Client: The target is BetI, an HTH-type transcriptional regulator from Gammaproteobacteria, and the binder is a nanobody, numbered sequentially along its chain.

Target sequence: MIIEGNFDASQVNGPAMKTWLAFWATSMHHPSLHRLQRINDHRLYSNLCCQFRRVLPLDQARSAARGLAALIDGLWLRGALSGDAFDTEQAHQIAYEYMDFQLAKQVS

Starting nanobody: EVQLVESGGGLVQAGGSLRLFCAASGFPVSEVSIAWLRQAPGKRREWVALIYRSGSTVYADSVKDRFTISRDNAKNTVSLQMNSLKPEDTAIYFCARIAGLEPILWGQGTQVTVSS

Co-folded model of the target and the binder:
Amino acid sequence: MIIEGNFDASQVNGPAMKTWLAFWATSMHHPSLHRLQRINDHRLYSNLCCQFRRVLPLDQARSAARGLAALIDGLWLRGALSGDAFDTEQAHQIAYEYMDFQLAKQVS
Amino acid sequence: EVQLVESGGGLVQAGGSLRLFCAASGFPVSEVSIAWLRQAPGKRREWVALIYRSGSTVYADSVKDRFTISRDNAKNTVSLQMNSLKPEDTAIYFCARIAGLEPILWGQGTQVTVSS
Repeated sequence: MIIEGNFDASQVNGPAMKTWLAFWATSMHHPSLHRLQRINDHRLYSNLCCQFRRVLPLDQARSAARGLAALIDGLWLRGALSGDAFDTEQAHQIAYEYMDFQLAKQVS
Repeated sequence: EVQLVESGGGLVQAGGSLRLFCAASGFPVSEVSIAWLRQAPGKRREWVALIYRSGSTVYADSVKDRFTISRDNAKNTVSLQMNSLKPEDTAIYFCARIAGLEPILWGQGTQVTVSS
């Protein structure tokens, strides 16, 4: 599942999160790295949209995918900035509840 | 076989109460999210209430404070207590299993009619 892959233990430890943030910040100042970062960002959205398309029409799948991608990024960012230990179980619950809520509302 | 079956619908006067039940077979209700939706004549189906795997709940604004969704793990059911019913609540009520991106499992629906 894409959600678990984004919160895998190898990617949510303190060094991995700091490395990801450093890459993000550096990529903004280097054109070739900036292009790579945009490709990676689109990859998450495209993967989520593909999965939502299995159960939702295109416009609704795009909306759900944008929201979930932003939520995943926000959970990472807030975790990295807070300095607290990253709570993987809470992140999974938040992401899955968002997903289930979007499905309940949009299949209407 | 995996299925959901709604029951408890009927005719009730405005201001009255009714309790709907959603009985699950083939999977535990505690491991999925269960939603109630409704479809009034000539309208699209609309979301009413959701109970998450965690037991947390969320409601549509139109039913908030009047409807209560709850889960009974021992009976493998989810229920919808509907109080202060209005004619606008008249609809076929469906329960649905929402489990991430797995195909949504629908019940057959139960009719609720609220007379003025």

How does it sit?

Consultant: Mostly along a helix near the target's C-terminus. Every structure and outcome here is a computed prediction, with no assay behind it.

The binder's Ser33, in CDR1, and the backbone of Gly100, in CDR3, hydrogen-bond to target Asp100. From CDR2, Ser54 hydrogen-bonds to target Glu97, while Leu50, Tyr52 and Val58 gather around target Phe101 with framework Trp47. In CDR3, Ile98 lies against target Asp100, Leu103 and Ala104, and Leu101 reaches target Gln51, Phe52 and Met99. The binder's Arg45, Ile104 and Trp106 meet the target's tail at Val107 and Ser108.

Client: What does I98F do in the first round?

Consultant: It ranks worse than the start. Binder Ile98 fits against target Asp100, Leu103 and Ala104, and with phenylalanine there, no reliable pose emerges. The ring may be hard to accommodate in this setting.

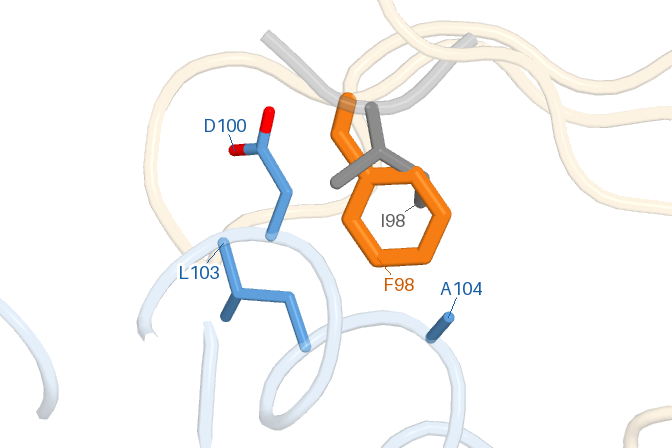
I98F laid onto the earlier pose near target Asp100, Leu103 and Ala104, with the old side chain gray, the new one orange and target residues blue. Only one of the repeated predictions is pictured each time, with dashes for its possible hydrogen bonds; the description keeps to bonds found in a majority of the models.

Client: And I98M+I104F?

Consultant: Predicted binding is weaker. The two CDR3 isoleucines cover the target from Asp100 to Val107, and their replacements leave the placement uncertain. Both mutations keep hydrophobic character, so shape may matter, though neither can be blamed individually.

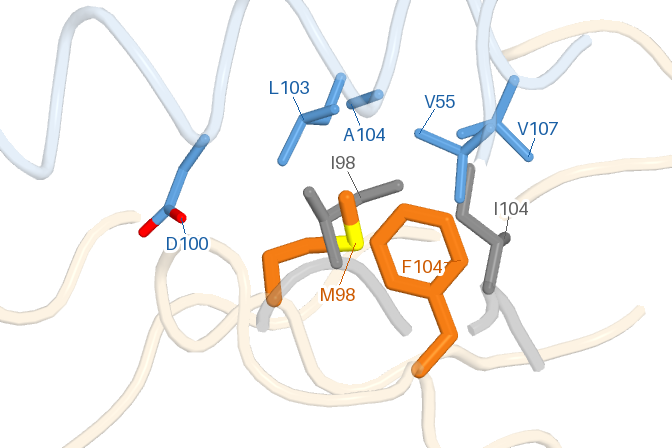
I98M+I104F with target Val55, Asp100, Leu103, Ala104 and Val107.

Client: How about V58Y+I98N?

Consultant: That scores below the start, without a dependable pose. Binder Val58 touches target Phe101, and tyrosine needs more room. Asparagine brings a polar amide to where Ile98 meets target Leu103 and Ala104. Either could be costly.

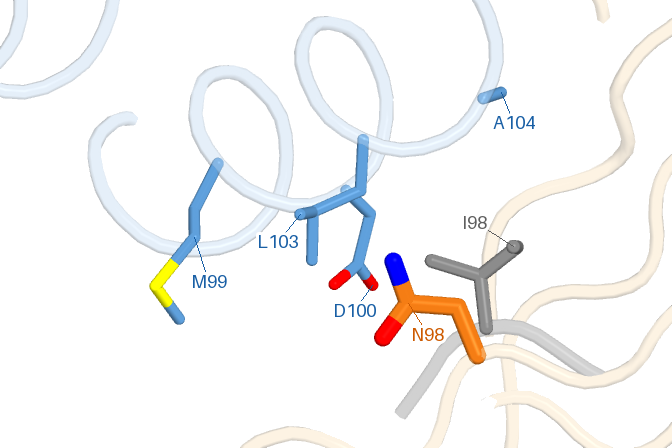
I98N laid onto the earlier pose, with target Met99, Asp100, Leu103 and Ala104.

Client: What happens with S33G?

Consultant: A predicted loss, with no settled pose. Glycine removes the hydroxyl that binder Ser33 offers target Asp100 and makes the backbone more flexible. I infer that this small polar contact helps position the nanobody.

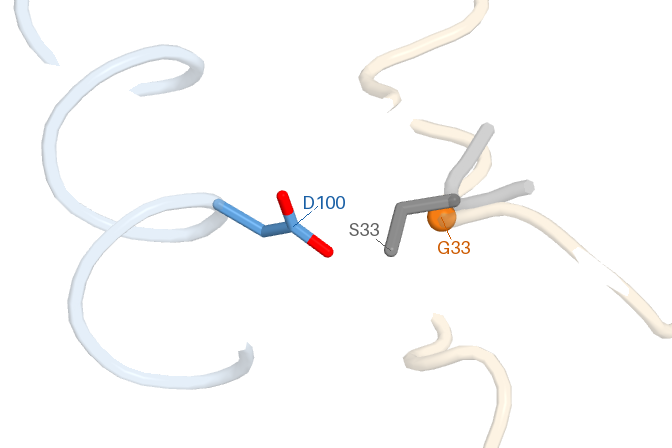
S33G beside target Asp100.

Client: Next is S56R+A99H.

Consultant: It is predicted to bind more tightly and becomes the current lead. Binder Ser56 has no lasting target contact, whereas Arg56 reaches from CDR2 to lie against target Glu97 and form a salt bridge. Binder position 99 only grazes target Asp100, as alanine or histidine. The new charge pair is the visible explanation, but histidine may contribute too.

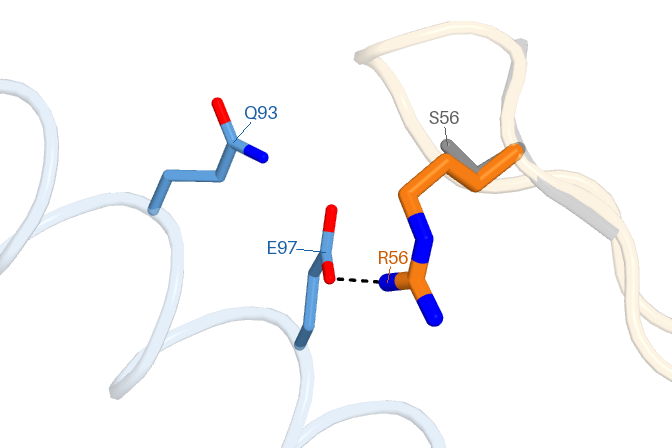
S56R with target Gln93 and Glu97.

Client: From that lead, L50Q+R56K?

Consultant: Predicted binding is far weaker, and the pose is unresolved. Glutamine puts a polar group where binder Leu50 covers target Phe101 and Ala104. Lysine keeps the positive charge, but lacks the broad guanidinium group that Arg56 presents to target Glu97. Their effects cannot be separated.

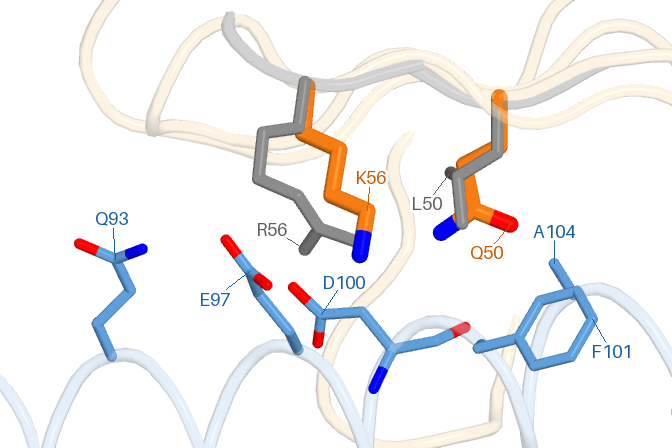
L50Q+R56K laid onto the earlier pose, with target Gln93, Glu97, Asp100, Phe101 and Ala104.

Client: What about Y52N+G100M?

Consultant: It ranks far worse, with no trustworthy placement. Asparagine removes the binder ring resting on target Glu97. Methionine adds bulk where the backbone of binder Gly100 bonds to target Asp100, which could crowd that close approach or reshape CDR3.

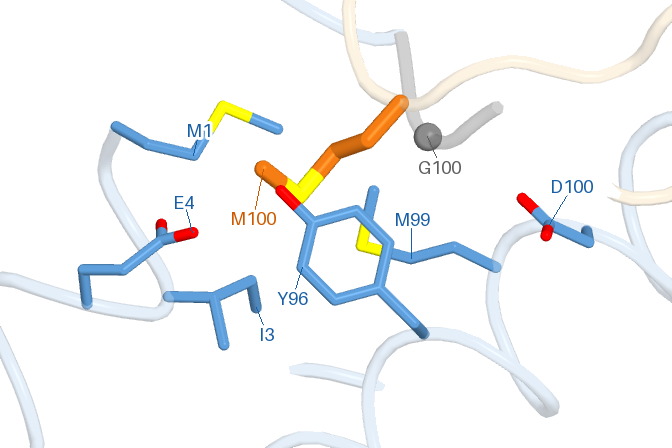
G100M laid onto the earlier pose, with target Met1, Ile3, Glu4, Tyr96, Met99 and Asp100.

Client: And I98F, now on the design carrying S56R+A99H?

Consultant: This time it ranks better and becomes the current lead. Binder Phe98 keeps the contacts with target Asp100, Leu103 and Ala104 and extends to Val107, which binder Ile104 stops touching. The ring plausibly covers this largely nonpolar patch more fully. Since the same mutation is a predicted loss on the starting design, its value depends on the background. Perhaps Arg56 steadies the binder, or neighboring His99 adjusts the loop.

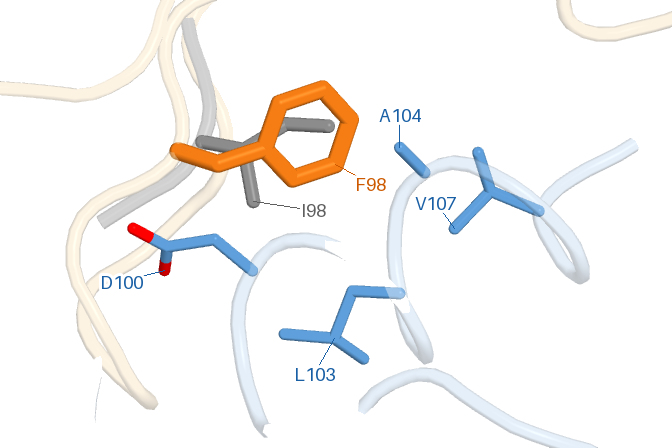
I98F with target Asp100, Leu103, Ala104 and Val107.

Client: How does I34T+F98I fare?

Consultant: It scores below the lead. Restored Ile98 no longer reaches target Val107. Binder Ile104 regains that contact and Leu50 picks up target Ala104, but Leu101 loses target Met99. Binder position 34, in CDR1, has no persistent target contact either way. The result fits a preference for Phe98 in this background, although threonine could also disturb the nanobody's own packing.

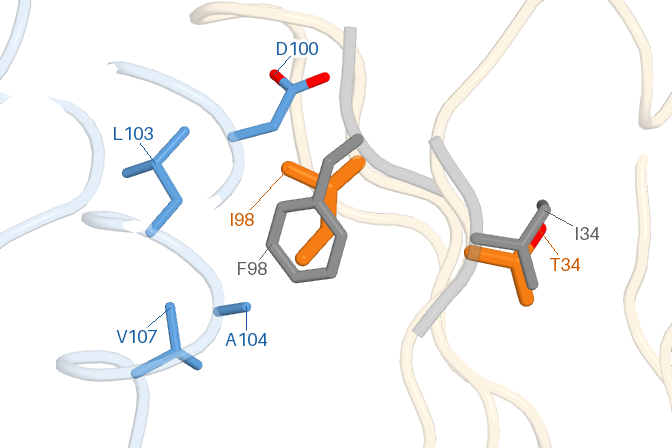
I34T+F98I with target Asp100, Leu103, Ala104 and Val107.

Client: What does S33K+S54Y give?

Consultant: A large predicted loss, and no clear pose. The two binder serines hydrogen-bond to target Asp100 and Glu97 respectively, and both replacements are much bigger. Lysine could pair with aspartate in principle, but a complementary charge probably helps little without room for it.

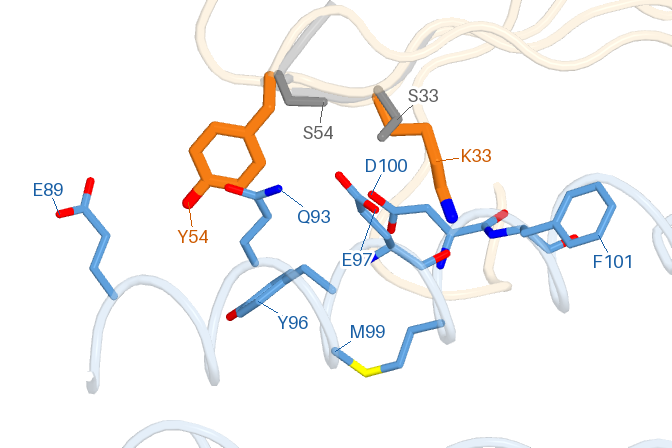
S33K+S54Y laid onto the earlier pose, with target Glu89, Gln93, Tyr96, Glu97, Met99, Asp100 and Phe101.

Client: And F98W+E102L?

Consultant: It is predicted to bind far more weakly, with its position left uncertain. Tryptophan may overfill the space binder Phe98 occupies beside target Leu103 and Ala104. Binder Glu102 makes no stable target contact, though losing its charge could affect CDR3 itself.

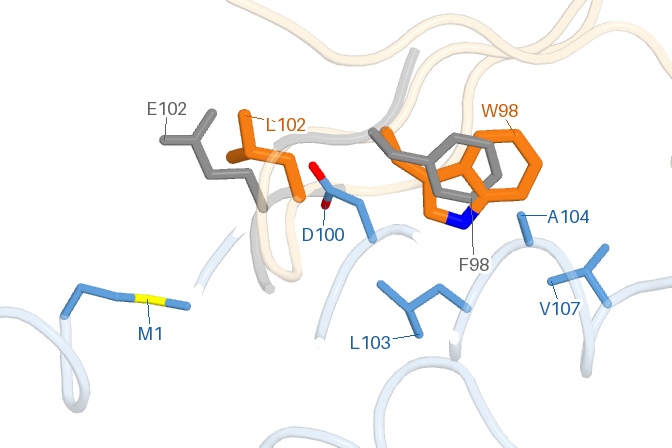
F98W+E102L with target Met1, Asp100, Leu103, Ala104 and Val107.

Client: What about S54A?

Consultant: It ranks about level, so the lead stays. Alanine gives up the binder's Ser54 hydrogen bond to target Glu97 and just brushes Gln93 and Glu97. That bond looks dispensable here, perhaps because binder Arg56 also engages the glutamate.

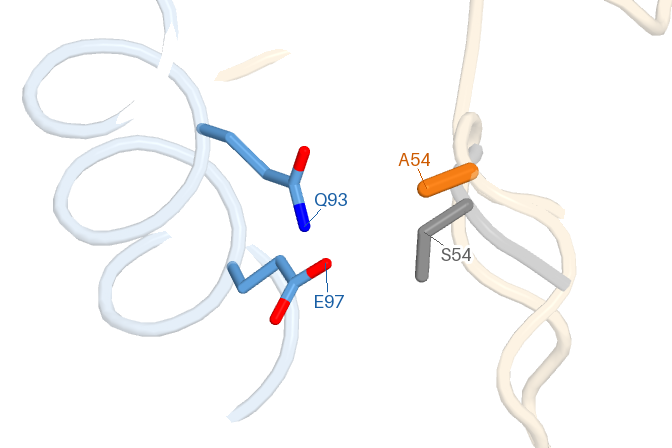
S54A with target Gln93 and Glu97.

Client: And F98M?

Consultant: That scores far below the lead and yields no convincing pose. Methionine is hydrophobic but flexible, without the flat face that binder Phe98 lays against target Asp100, Leu103, Ala104 and Val107. Hydrophobicity alone seems insufficient.

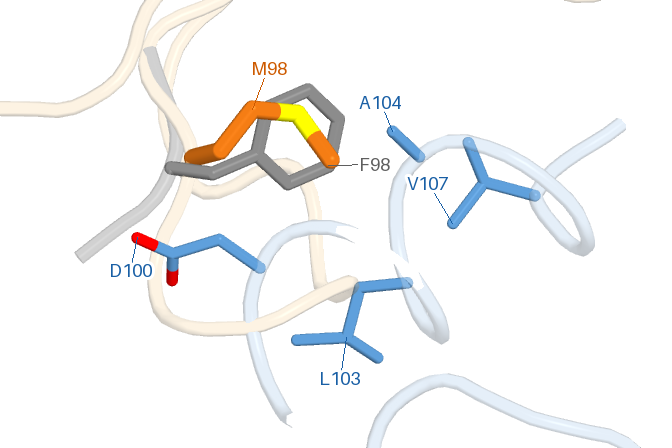
F98M laid onto the earlier pose, with target Asp100, Leu103, Ala104 and Val107.

Client: How does H99R do?

Consultant: Predicted binding is much weaker. In the current lead, binder His99 rests against target Tyr96, and with arginine the complex has no well-defined arrangement. A compact ring may suit that spot better than a long charged chain, even with target Asp100 nearby.

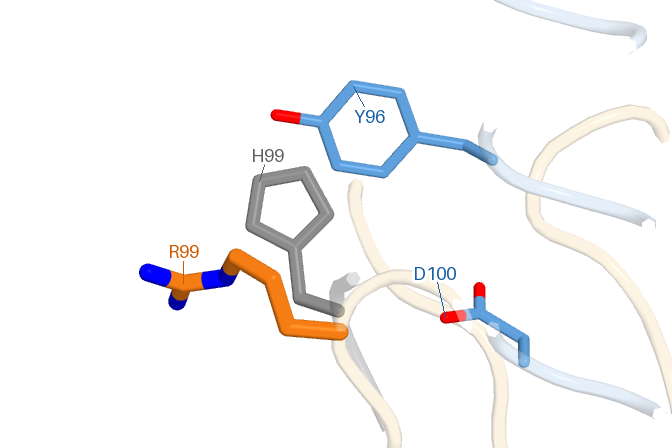
H99R laid onto the earlier pose, with target Tyr96 and Asp100.

Client: What comes of S54D+L101F?

Consultant: A predicted gain, making it the current lead. Binder Phe101 keeps leucine's contacts with target Gln51, Phe52 and Met99 and adds Leu48, apparently filling more of this mostly hydrophobic site. Binder Asp54 hydrogen-bonds to target Gln93 in place of serine's bond to Glu97, but it also puts a negative charge near that glutamate. Binder Arg56 may soften the repulsion. Neither mutation appears alone, so the credit stays with the pair.

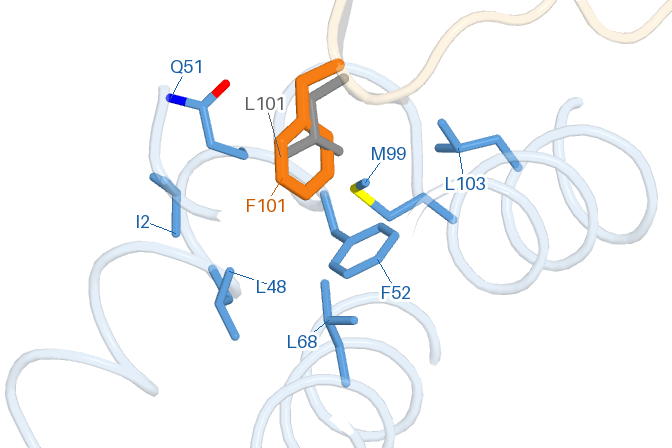
L101F with target Ile2, Leu48, Gln51, Phe52, Leu68, Met99 and Leu103.

Client: And H99R on this new lead?

Consultant: It again ranks far worse, without a reliable pose. Arginine replaces the same histidine contact with target Tyr96. The matching result in both backgrounds strengthens the case for histidine over arginine at binder position 99.

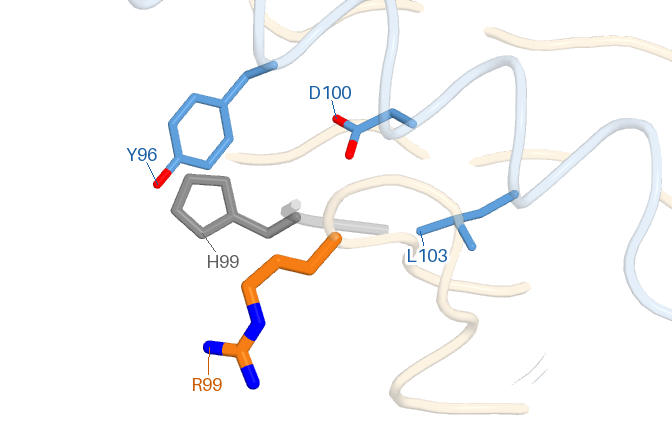
H99R laid onto the earlier pose, with target Tyr96, Asp100 and Leu103.

Client: What about S33Y?

Consultant: The predicted loss is large, and the placement is unclear. Tyrosine has a hydroxyl, but holds it much farther from the backbone than binder Ser33 does, probably too far to meet target Asp100 in the same way. Together with the glycine result, this suggests a need for a short hydrogen-bond donor.

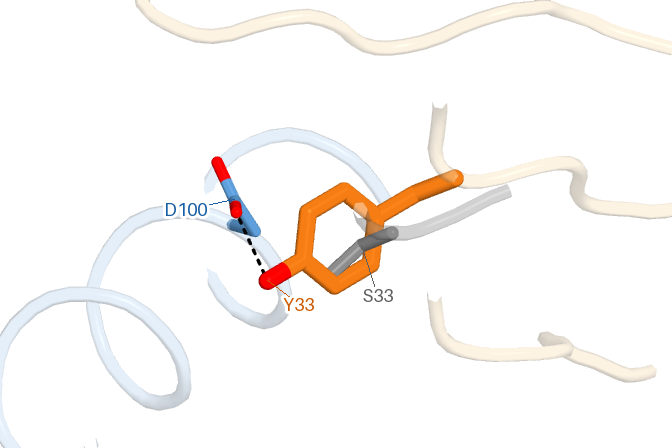
S33Y beside target Asp100.

Client: And F98W by itself?

Consultant: It scores far below the lead, with no dependable pose. Binder Phe98 here contacts target Asp100, Leu103 and Ala104, and the larger indole probably fits that surface poorly. Tryptophan alone is enough for a predicted loss, so it may also account for the result with E102L.

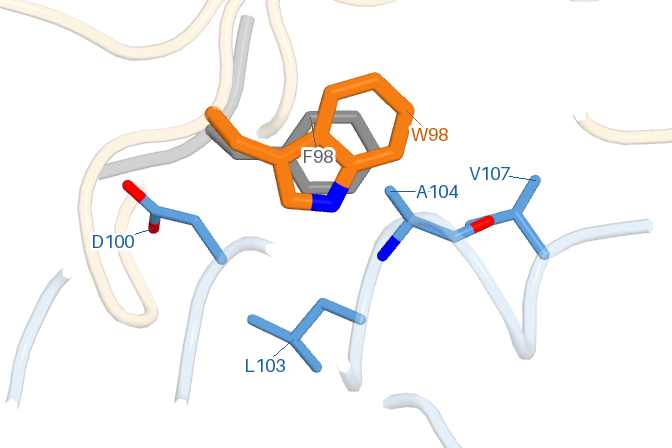
F98W with target Asp100, Leu103, Ala104 and Val107.

Client: Which design is best overall?

Consultant: The one carrying S54D+S56R+I98F+A99H+L101F. It ranks far better than the start, and its predicted interface is moderately confident.

Final nanobody: EVQLVESGGGLVQAGGSLRLFCAASGFPVSEVSIAWLRQAPGKRREWVALIYRDGRTVYADSVKDRFTISRDNAKNTVSLQMNSLKPEDTAIYFCARFHGFEPILWGQGTQVTVSS

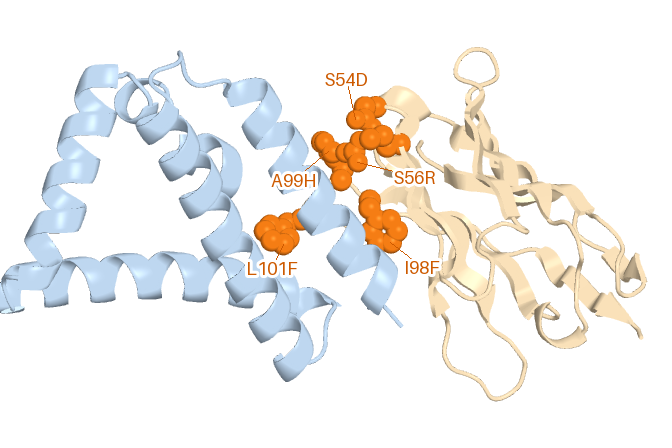
The whole final complex, with the target pale blue, the binder pale orange and side chains that differ from the start as orange spheres.

Client: So what does this target want from a binder?

Consultant: The predictions favor close coverage of the helix from target Gln93 to Lys105. At target Asp100, they favor hydrogen bonds from a small Ser33 and the Gly100 backbone. Around target Phe101, the favored designs keep the binder's hydrophobic Trp47, Leu50 and Val58, and Trp106 meets target Val107. Target Glu97 takes Tyr52 packing and an Arg56 salt bridge, while binder position 54 tolerates serine, alanine or, alongside L101F, aspartate.

In CDR3, they favor rings of the appropriate size: Phe98 over target Leu103 and Ala104 once Arg56 and His99 are present, His99 against target Tyr96, and the binder's Phe101 among target Leu48, Gln51, Phe52 and Met99. Arg56, His99, Asp54 and Phe101 each enter as part of a pair, so their separate contributions are less certain.

The predictions argue against glycine or bulky residues at binder position 33, methionine or tryptophan at 98, and arginine at 99. More tentatively, since the evidence comes from paired mutations, they discourage polar replacements for binder Leu50 or Tyr52 and added bulk at Gly100.